# Nanobody variants against the FAD assembly factor SdhE

Target, SdhE from Pseudomonadota: MLAEVAKLRWRCRRGMRELDAILTNFLQTSYESLSVDDKVRFEALLELPDPELHAYLLGRYDATDANVEALLNRIRTEFHS

Starting binder, a 117-residue nanobody (VHH): EVQLVESGGGLVQPGGSLRLSCVGSGRIFDDALTGWYRQAPGQEPEFLARITSGGSTKYADSVKGRFTISRDLAKSTVYLQMDYLKPEDTAVYYCNAFPLPTLSLAWGQGTQVTVSS

The predicted pose of the binder on its target:
Amino acid sequence: MLAEVAKLRWRCRRGMRELDAILTNFLQTSYESLSVDDKVRFEALLELPDPELHAYLLGRYDATDANVEALLNRIRTEFHS
Amino acid sequence: EVQLVESGGGLVQPGGSLRLSCVGSGRIFDDALTGWYRQAPGQEPEFLARITSGGSTKYADSVKGRFTISRDLAKSTVYLQMDYLKPEDTAVYYCNAFPLPTLSLAWGQGTQVTVSS
Repeated sequence: MLAEVAKLRWRCRRGMRELDAILTNFLQTSYESLSVDDKVRFEALLELPDPELHAYLLGRYDATDANVEALLNRIRTEFHS
Repeated sequence: EVQLVESGGGLVQPGGSLRLSCVGSGRIFDDALTGWYRQAPGQEPEFLARITSGGSTKYADSVKGRFTISRDLAKSTVYLQMDYLKPEDTAVYYCNAFPLPTLSLAWGQGTQVTVSS
């Protein structure tokens, strides 16, 4: 595992079991294939408080930025597929 | 609308130093993930450094120990101090910001850094 991915894996562990599973799965399966912009977006999403990030990943909050919403949809889809 | 403007690039000899500045509109950096990237022709942008909204920093291995990211929130400015510059550091340098309240990624227009004797 790349050093950058290992550091991101640590940040994906937030103490909320569902959130940890969703984020860790995406990191393992898809992070390296992301565009530079989407890698920035993913890291920035990790800066959100756990309840807020979880609400986005459940689809309870809409992201107004279309690229952020597309990234959220990809994370949701890859966890549930 | 978020606007970012980089400055401080130029021509420098190997071993020299430059300090890049990234000035953002309003108070954009108060609650944002902010970073520096560089791009050589024909390549994807390379991550160099970033500072989180809480002030935590991270560096690419290729620049760790030589580059330092910092910020002055009152001046709405993020800096990249670059020391011990090498010809391999020649590139266009970009800053970006991802404000957490808006979740909208913005890039600057870039500043050229050329390291050559």

The site was a largely helical face of SdhE, where the nonpolar Val36, Val40, Ala44, Leu48 and Val68 lay among charged residues such as Asp37, Arg41, Glu43 and Glu47. The starting binder covered it with CDR3, helped by CDR1, CDR2 and the framework residues Tyr37, Pro45 and Trp107. Its Arg50 formed a salt bridge with the target's Glu43.

All structures and outcomes here are model predictions, and none has been checked by experiment. Residues are numbered sequentially along each chain, not by an antibody scheme. Every swap was made in the binder, and each variant was built on and compared with the current lead, initially the starting design.

## 1. Phe98Trp

Phe98, in CDR3, packed against the target's Arg41, Ala44 and Val68. With tryptophan in its place, affinity was predicted to fall, and the swap was dropped. The variant had no reliable pose on the target. The larger indole ring may not have fitted a space that suited a phenyl ring.

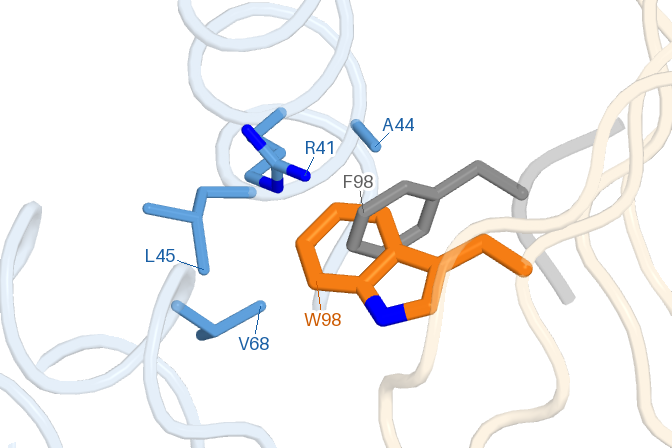
Phe98Trp near the target's Arg41, Ala44, Leu45 and Val68, with the old side chain in gray, the new one in orange and target residues in blue. In every panel, a dashed line is a polar contact in that particular model; a bond that most other predictions lack is treated as absent in the text.

## 2. Leu103Pro

Leu103, also in CDR3, lay against the target's Leu48 and Tyr56. According to the prediction, the proline variant bound worse than the current lead, which was retained. The model could not place it with confidence. Proline has less reach than leucine and restricts the backbone, so it may have both lost packing and bent the loop.

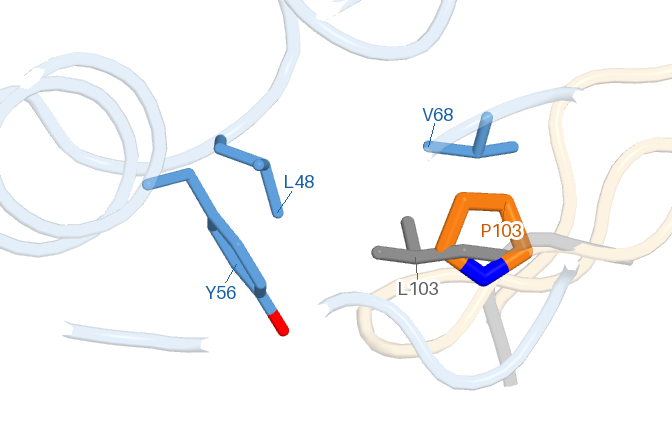
Leu103Pro with the target's Leu48, Tyr56 and Val68.

## 3. Ser53Asn + Asn96Arg

Ser53 in CDR2 only grazed the target's Glu47, and Asn96 in CDR3 only grazed Val40. Carrying both swaps, the binder was expected to bind worse than the current lead, and neither was kept. No dependable pose emerged. A long, charged arginine may have been awkward beside the nonpolar Val40, but its effect could not be separated from that of Ser53Asn.

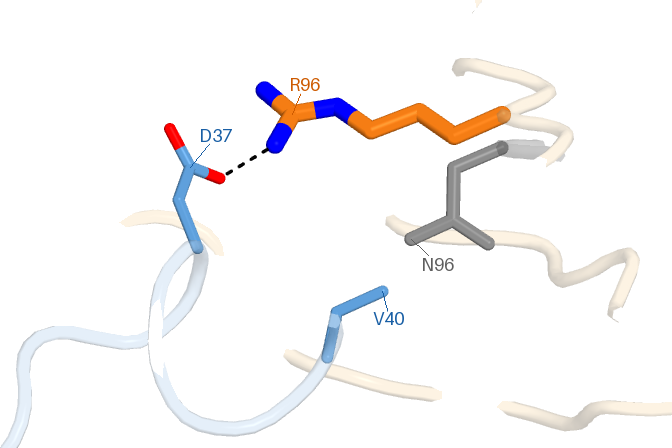
Asn96Arg with the target's Asp37 and Val40.

## 4. Leu33Pro + Thr102Asp + Leu105Gln

Leu33 in CDR1 packed against the target's Glu43 and Ala44. In CDR3, Thr102 brushed Thr64, while Leu105 rested on Asp37 and Val40. Predicted affinity for this variant was lower than for the current lead, so it was set aside. Its placement was uncertain. Giving up both leucines plausibly cost nonpolar packing, and the new aspartate added negative charge near the target's Asp65, but no single swap could be blamed.

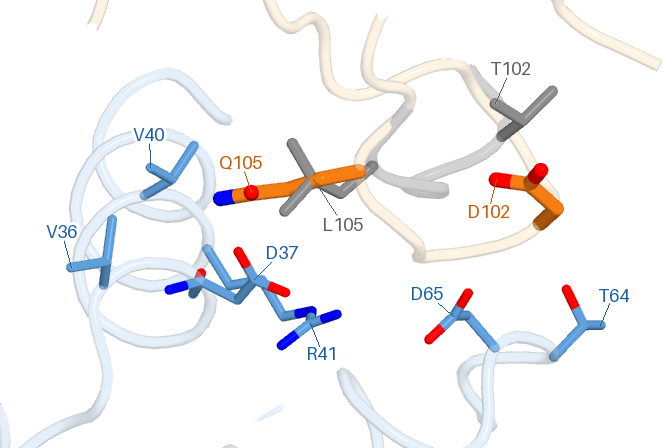
Leu105Gln and Thr102Asp, laid onto the earlier design's pose, with the target's Val36, Asp37, Val40, Arg41, Thr64 and Asp65.

## 5. Ser104Arg

Ser104 in CDR3 made only glancing contact with Asp65, on a target loop. Once arginine was introduced, the modelled binder held the target about as before, and the current lead stayed. Arg104 did form a salt bridge with Asp65. Such a pair often yields little on a protein surface, where the attraction is offset by shedding water and immobilizing a flexible side chain.

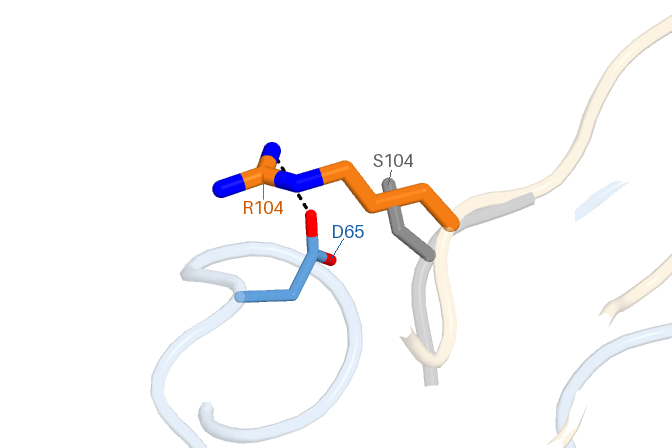
Ser104Arg with the target's Asp65.

## 6. Leu100Phe

Leu100 in CDR3 packed against the target's Glu47 and Leu48. With phenylalanine there, affinity was predicted to rise sharply, and the variant became the current lead. Phe100 kept those contacts and also reached Ala44. The broad ring probably covered the nonpolar surface around this small residue more completely. The gain came even though the binder's Leu103 lost its packing against Tyr56.

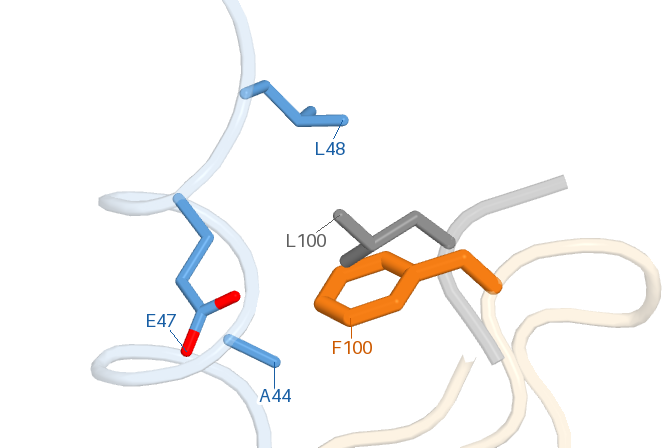
Leu100Phe with the target's Ala44, Glu47 and Leu48.

## 7. Leu103Ile

In the current lead, Leu103 now sat against the target's Ala63 and Val68. According to the prediction, the isoleucine variant bound far worse, and it was discarded. It could not be positioned reliably. Isoleucine matches leucine in size and hydrophobicity but branches next to the backbone, which suggests that shape or loop conformation mattered here.

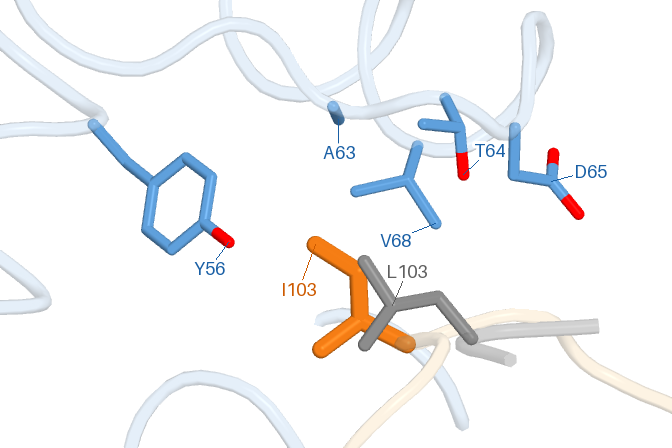
Leu103Ile with the target's Tyr56, Ala63, Thr64, Asp65 and Val68.

## 8. Ser104Phe

Ser104 still lay at the edge of contact with the target's Asp65. Carrying phenylalanine instead, the binder was computed to bind far worse than the current lead, and the swap was not kept. No convincing pose was found. Arginine had been tolerated here, albeit in the starting design, so the likelier trouble was a rigid, nonpolar ring beside a carboxylate rather than size alone.

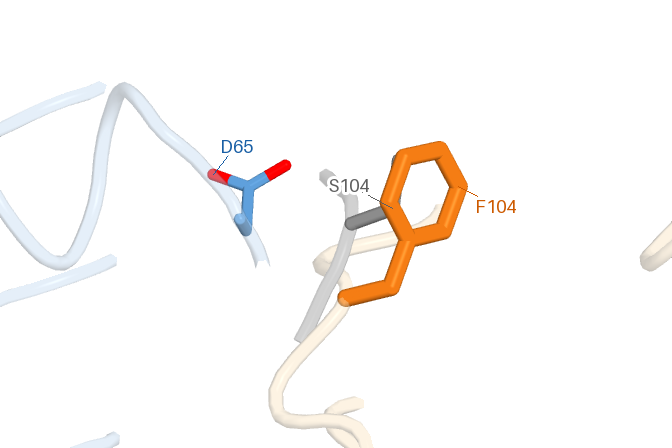
Ser104Phe with the target's Asp65.

## 9. Lys58Arg

Lys58 in CDR2 formed a salt bridge with the target's Glu4. The arginine variant had higher predicted affinity than the current lead and replaced it. Arg58 no longer made that bridge and lay near the target's Arg11, a like charge. Both changes would ordinarily be unfavorable, so the contacts did not explain the gain.

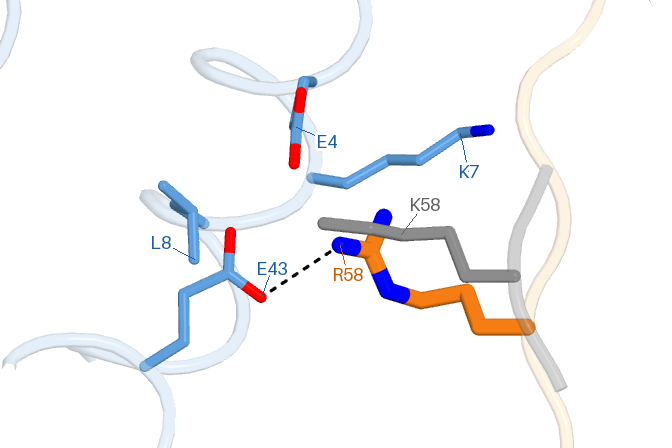
Lys58Arg with the target's Glu4, Lys7, Leu8 and Glu43.

## 10. Leu103Pro

Proline was tried at 103 again, now in a binder carrying Phe100 and Arg58, where the leucine packed against the target's Ala63 and Val68. Once it was in place, the binder was expected to hold the target far more loosely, and leucine stayed. The pose was again unresolved. Proline and isoleucine both limit backbone freedom, which this part of CDR3 may have needed to reach the target.

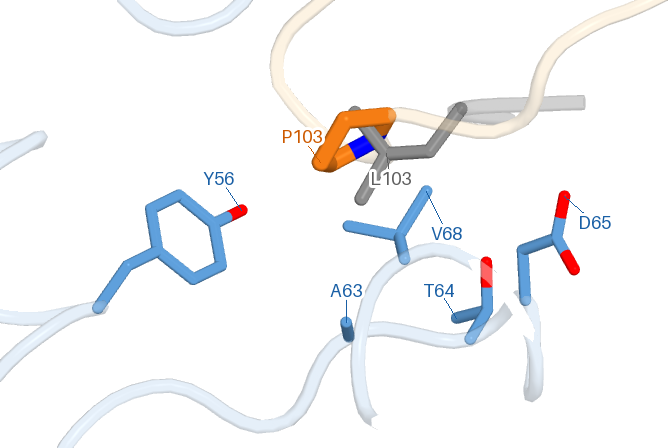
Leu103Pro with the target's Tyr56, Ala63, Thr64, Asp65 and Val68.

## 11. Ser104Leu

This swap replaced the serine that skimmed the target's Asp65. With leucine at 104, affinity was predicted to drop steeply, and the current lead was unchanged. Leu104 did pack against Asp65, but closer contact was no advantage. It probably screened the carboxylate from water without offering a hydrogen bond in return.

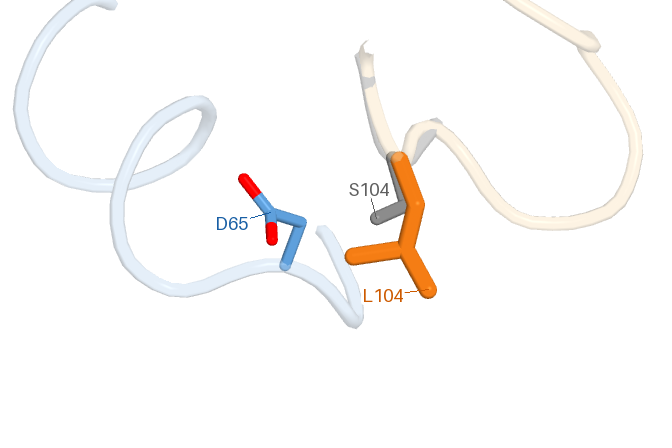
Ser104Leu with the target's Asp65.

## 12. Pro101Arg + Ser104Thr

Pro101 in CDR3 had no lasting contact with the target, and Ser104 only brushed Asp65. According to the prediction, this variant bound better than the current lead, and both swaps were carried forward. Thr104 formed a hydrogen bond with Asp65, perhaps because its methyl group helped orient the hydroxyl. Arg101 made no stable contact, but removing proline could have altered the loop, so the credit could not be assigned to either swap.

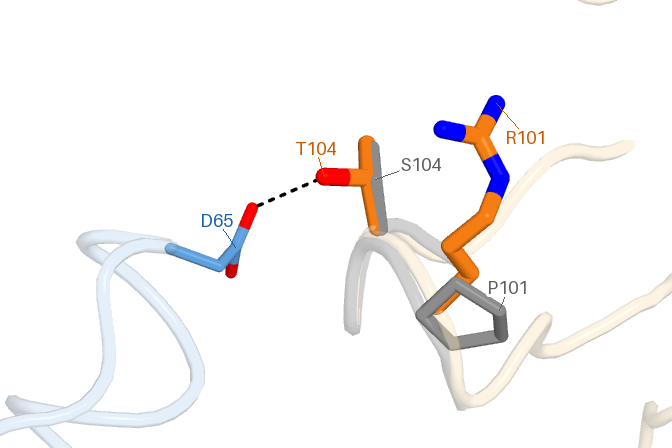
Ser104Thr and Pro101Arg with the target's Asp65.

## 13. Tyr59Arg + Thr104Tyr

Tyr59 in CDR2 lightly touched the target's Lys7, while Thr104 hydrogen-bonded to Asp65. Carrying the pair, the binder was predicted to bind worse than the current lead, and both swaps were dropped. Arg59 found no regular partner, and Tyr104 merely grazed Asp65. The lost hydrogen bond was a plausible cause, though this variant alone could not establish that.

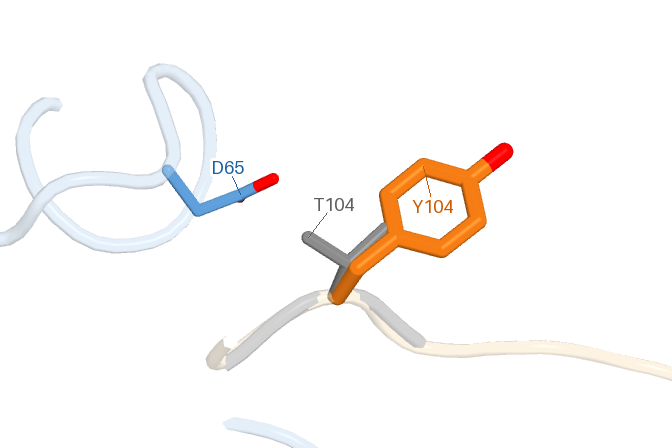
Thr104Tyr with the target's Asp65.

## 14. Leu33Gly + Thr52Pro

Leu33 packed against the target's Glu43 and Ala44, and Thr52 in CDR2 against Glu47. Computed affinity was lower for this variant than for the current lead, and it was not pursued.

Pro52 still rested on Glu47, but Gly33 lost the leucine's packing and only skimmed Glu47. Elsewhere, the binder's Phe100 lost Ala44, its Trp107 lost packing on Val36, and its Asp61 came near the like-charged Glu4. Leu103 gained contact with the target's Tyr56, and Leu105 with Arg41. Removing the side chain at 33 may have let the interface shift, although the proline could also have contributed.

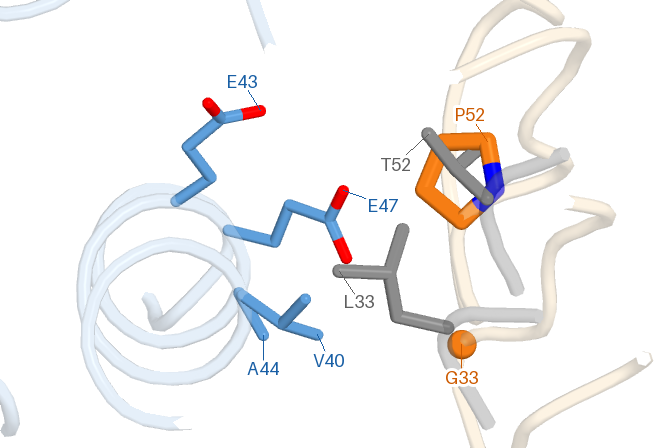
Leu33Gly and Thr52Pro with the target's Val40, Glu43, Ala44 and Glu47.

## 15. Thr104Tyr

Here Thr104, the hydrogen-bond partner of the target's Asp65, was swapped on its own. Once tyrosine was in, the modelled binder held the target far more loosely, and threonine stayed. Tyr104 again made only slight contact with Asp65, probably because the rigid ring held its hydroxyl too far out to bond. This swap was thus enough to account for the loss in variant 13, where Tyr59Arg may even have softened it.

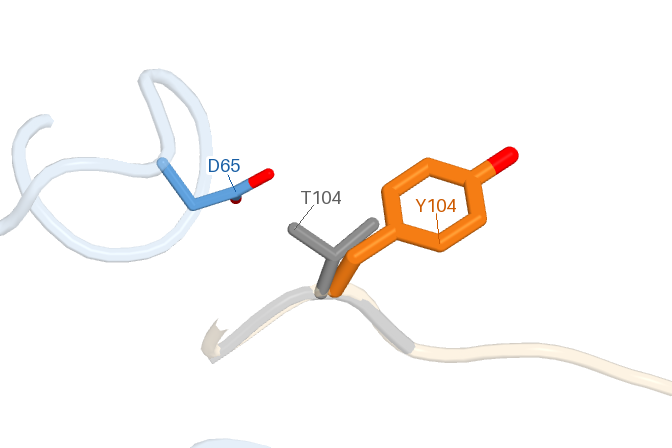
Thr104Tyr with the target's Asp65.

## 16. Leu33Phe + Phe100Tyr + Leu103Phe

Leu33 lay against the target's Glu43 and Ala44, Phe100 against Ala44, Glu47 and Leu48, and Leu103 against Ala63. With all three swapped, affinity was predicted to increase, and the variant became the current lead.

Phe33 kept the leucine's contacts and extended to Val40 and Glu47. Tyr100 gave up packing on Glu47 but stayed on Ala44 and Leu48, and it hydrogen-bonded to the backbone of Ala44. Phe103 spanned Tyr56, Ala63 and Val68, and like leucine it is unbranched next to the backbone. Wider aromatic coverage and the new hydrogen bond probably helped, but none of these swaps was tested alone.

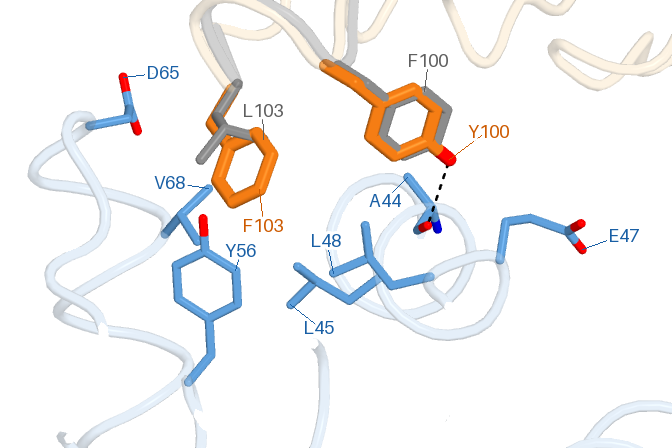
Leu103Phe and Phe100Tyr with the target's Ala44, Leu45, Glu47, Leu48, Tyr56, Asp65 and Val68.

## The best design

Variant 16 was the best overall, with a confidently modelled interface and far better predicted binding than the start. It differed from the starting design by Leu33Phe + Lys58Arg + Leu100Tyr + Pro101Arg + Leu103Phe + Ser104Thr.

Final sequence: EVQLVESGGGLVQPGGSLRLSCVGSGRIFDDAFTGWYRQAPGQEPEFLARITSGGSTRYADSVKGRFTISRDLAKSTVYLQMDYLKPEDTAVYYCNAFPYRTFTLAWGQGTQVTVSS

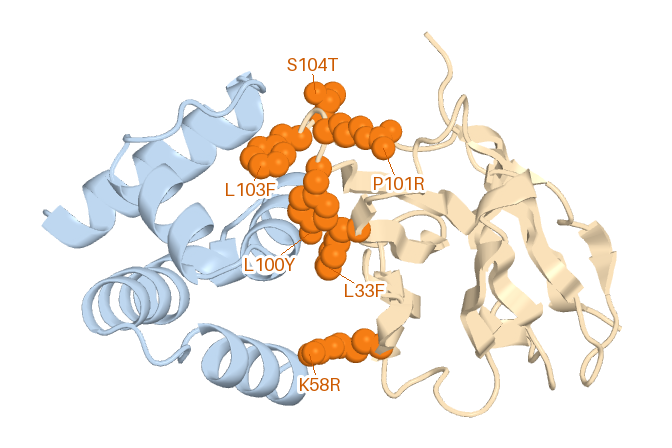
The final complex, with the target in pale blue, the binder in pale orange and side chains that differ from the start as orange spheres.

## What SdhE wants from a binder

The predictions favored aromatic side chains over the target's nonpolar surface around Ala44, Leu48 and Val68. The clearest evidence was at binder position 100, where phenylalanine alone gave a large gain. Tyrosine there and phenylalanine at 33 and 103 were favored as a set. At 98, phenylalanine was preferred to the larger tryptophan.

Position 104 appeared to need a polar side chain able to pair with the target's Asp65. Threonine, introduced together with Arg101, made a hydrogen bond, while arginine's salt bridge brought no net gain. Arginine was also favored over lysine at 58, for reasons the contacts left open.

The rest of the modelled interface came from unchanged residues. The binder's Tyr37, Pro45, Leu105 and Trp107 covered the target's Val36, Asp37 and Val40, with Trp107 hydrogen-bonded to Asp37. Arg50 paired with Glu43, Thr52 packed against Glu47, and the backbone of Thr102 hydrogen-bonded to Thr64.

The predictions argued against proline or isoleucine at 103 and against leucine, phenylalanine or tyrosine at 104. Glycine or proline at 33, glutamine at 105 and arginine at 96 were also disfavored, though only in combination with other swaps.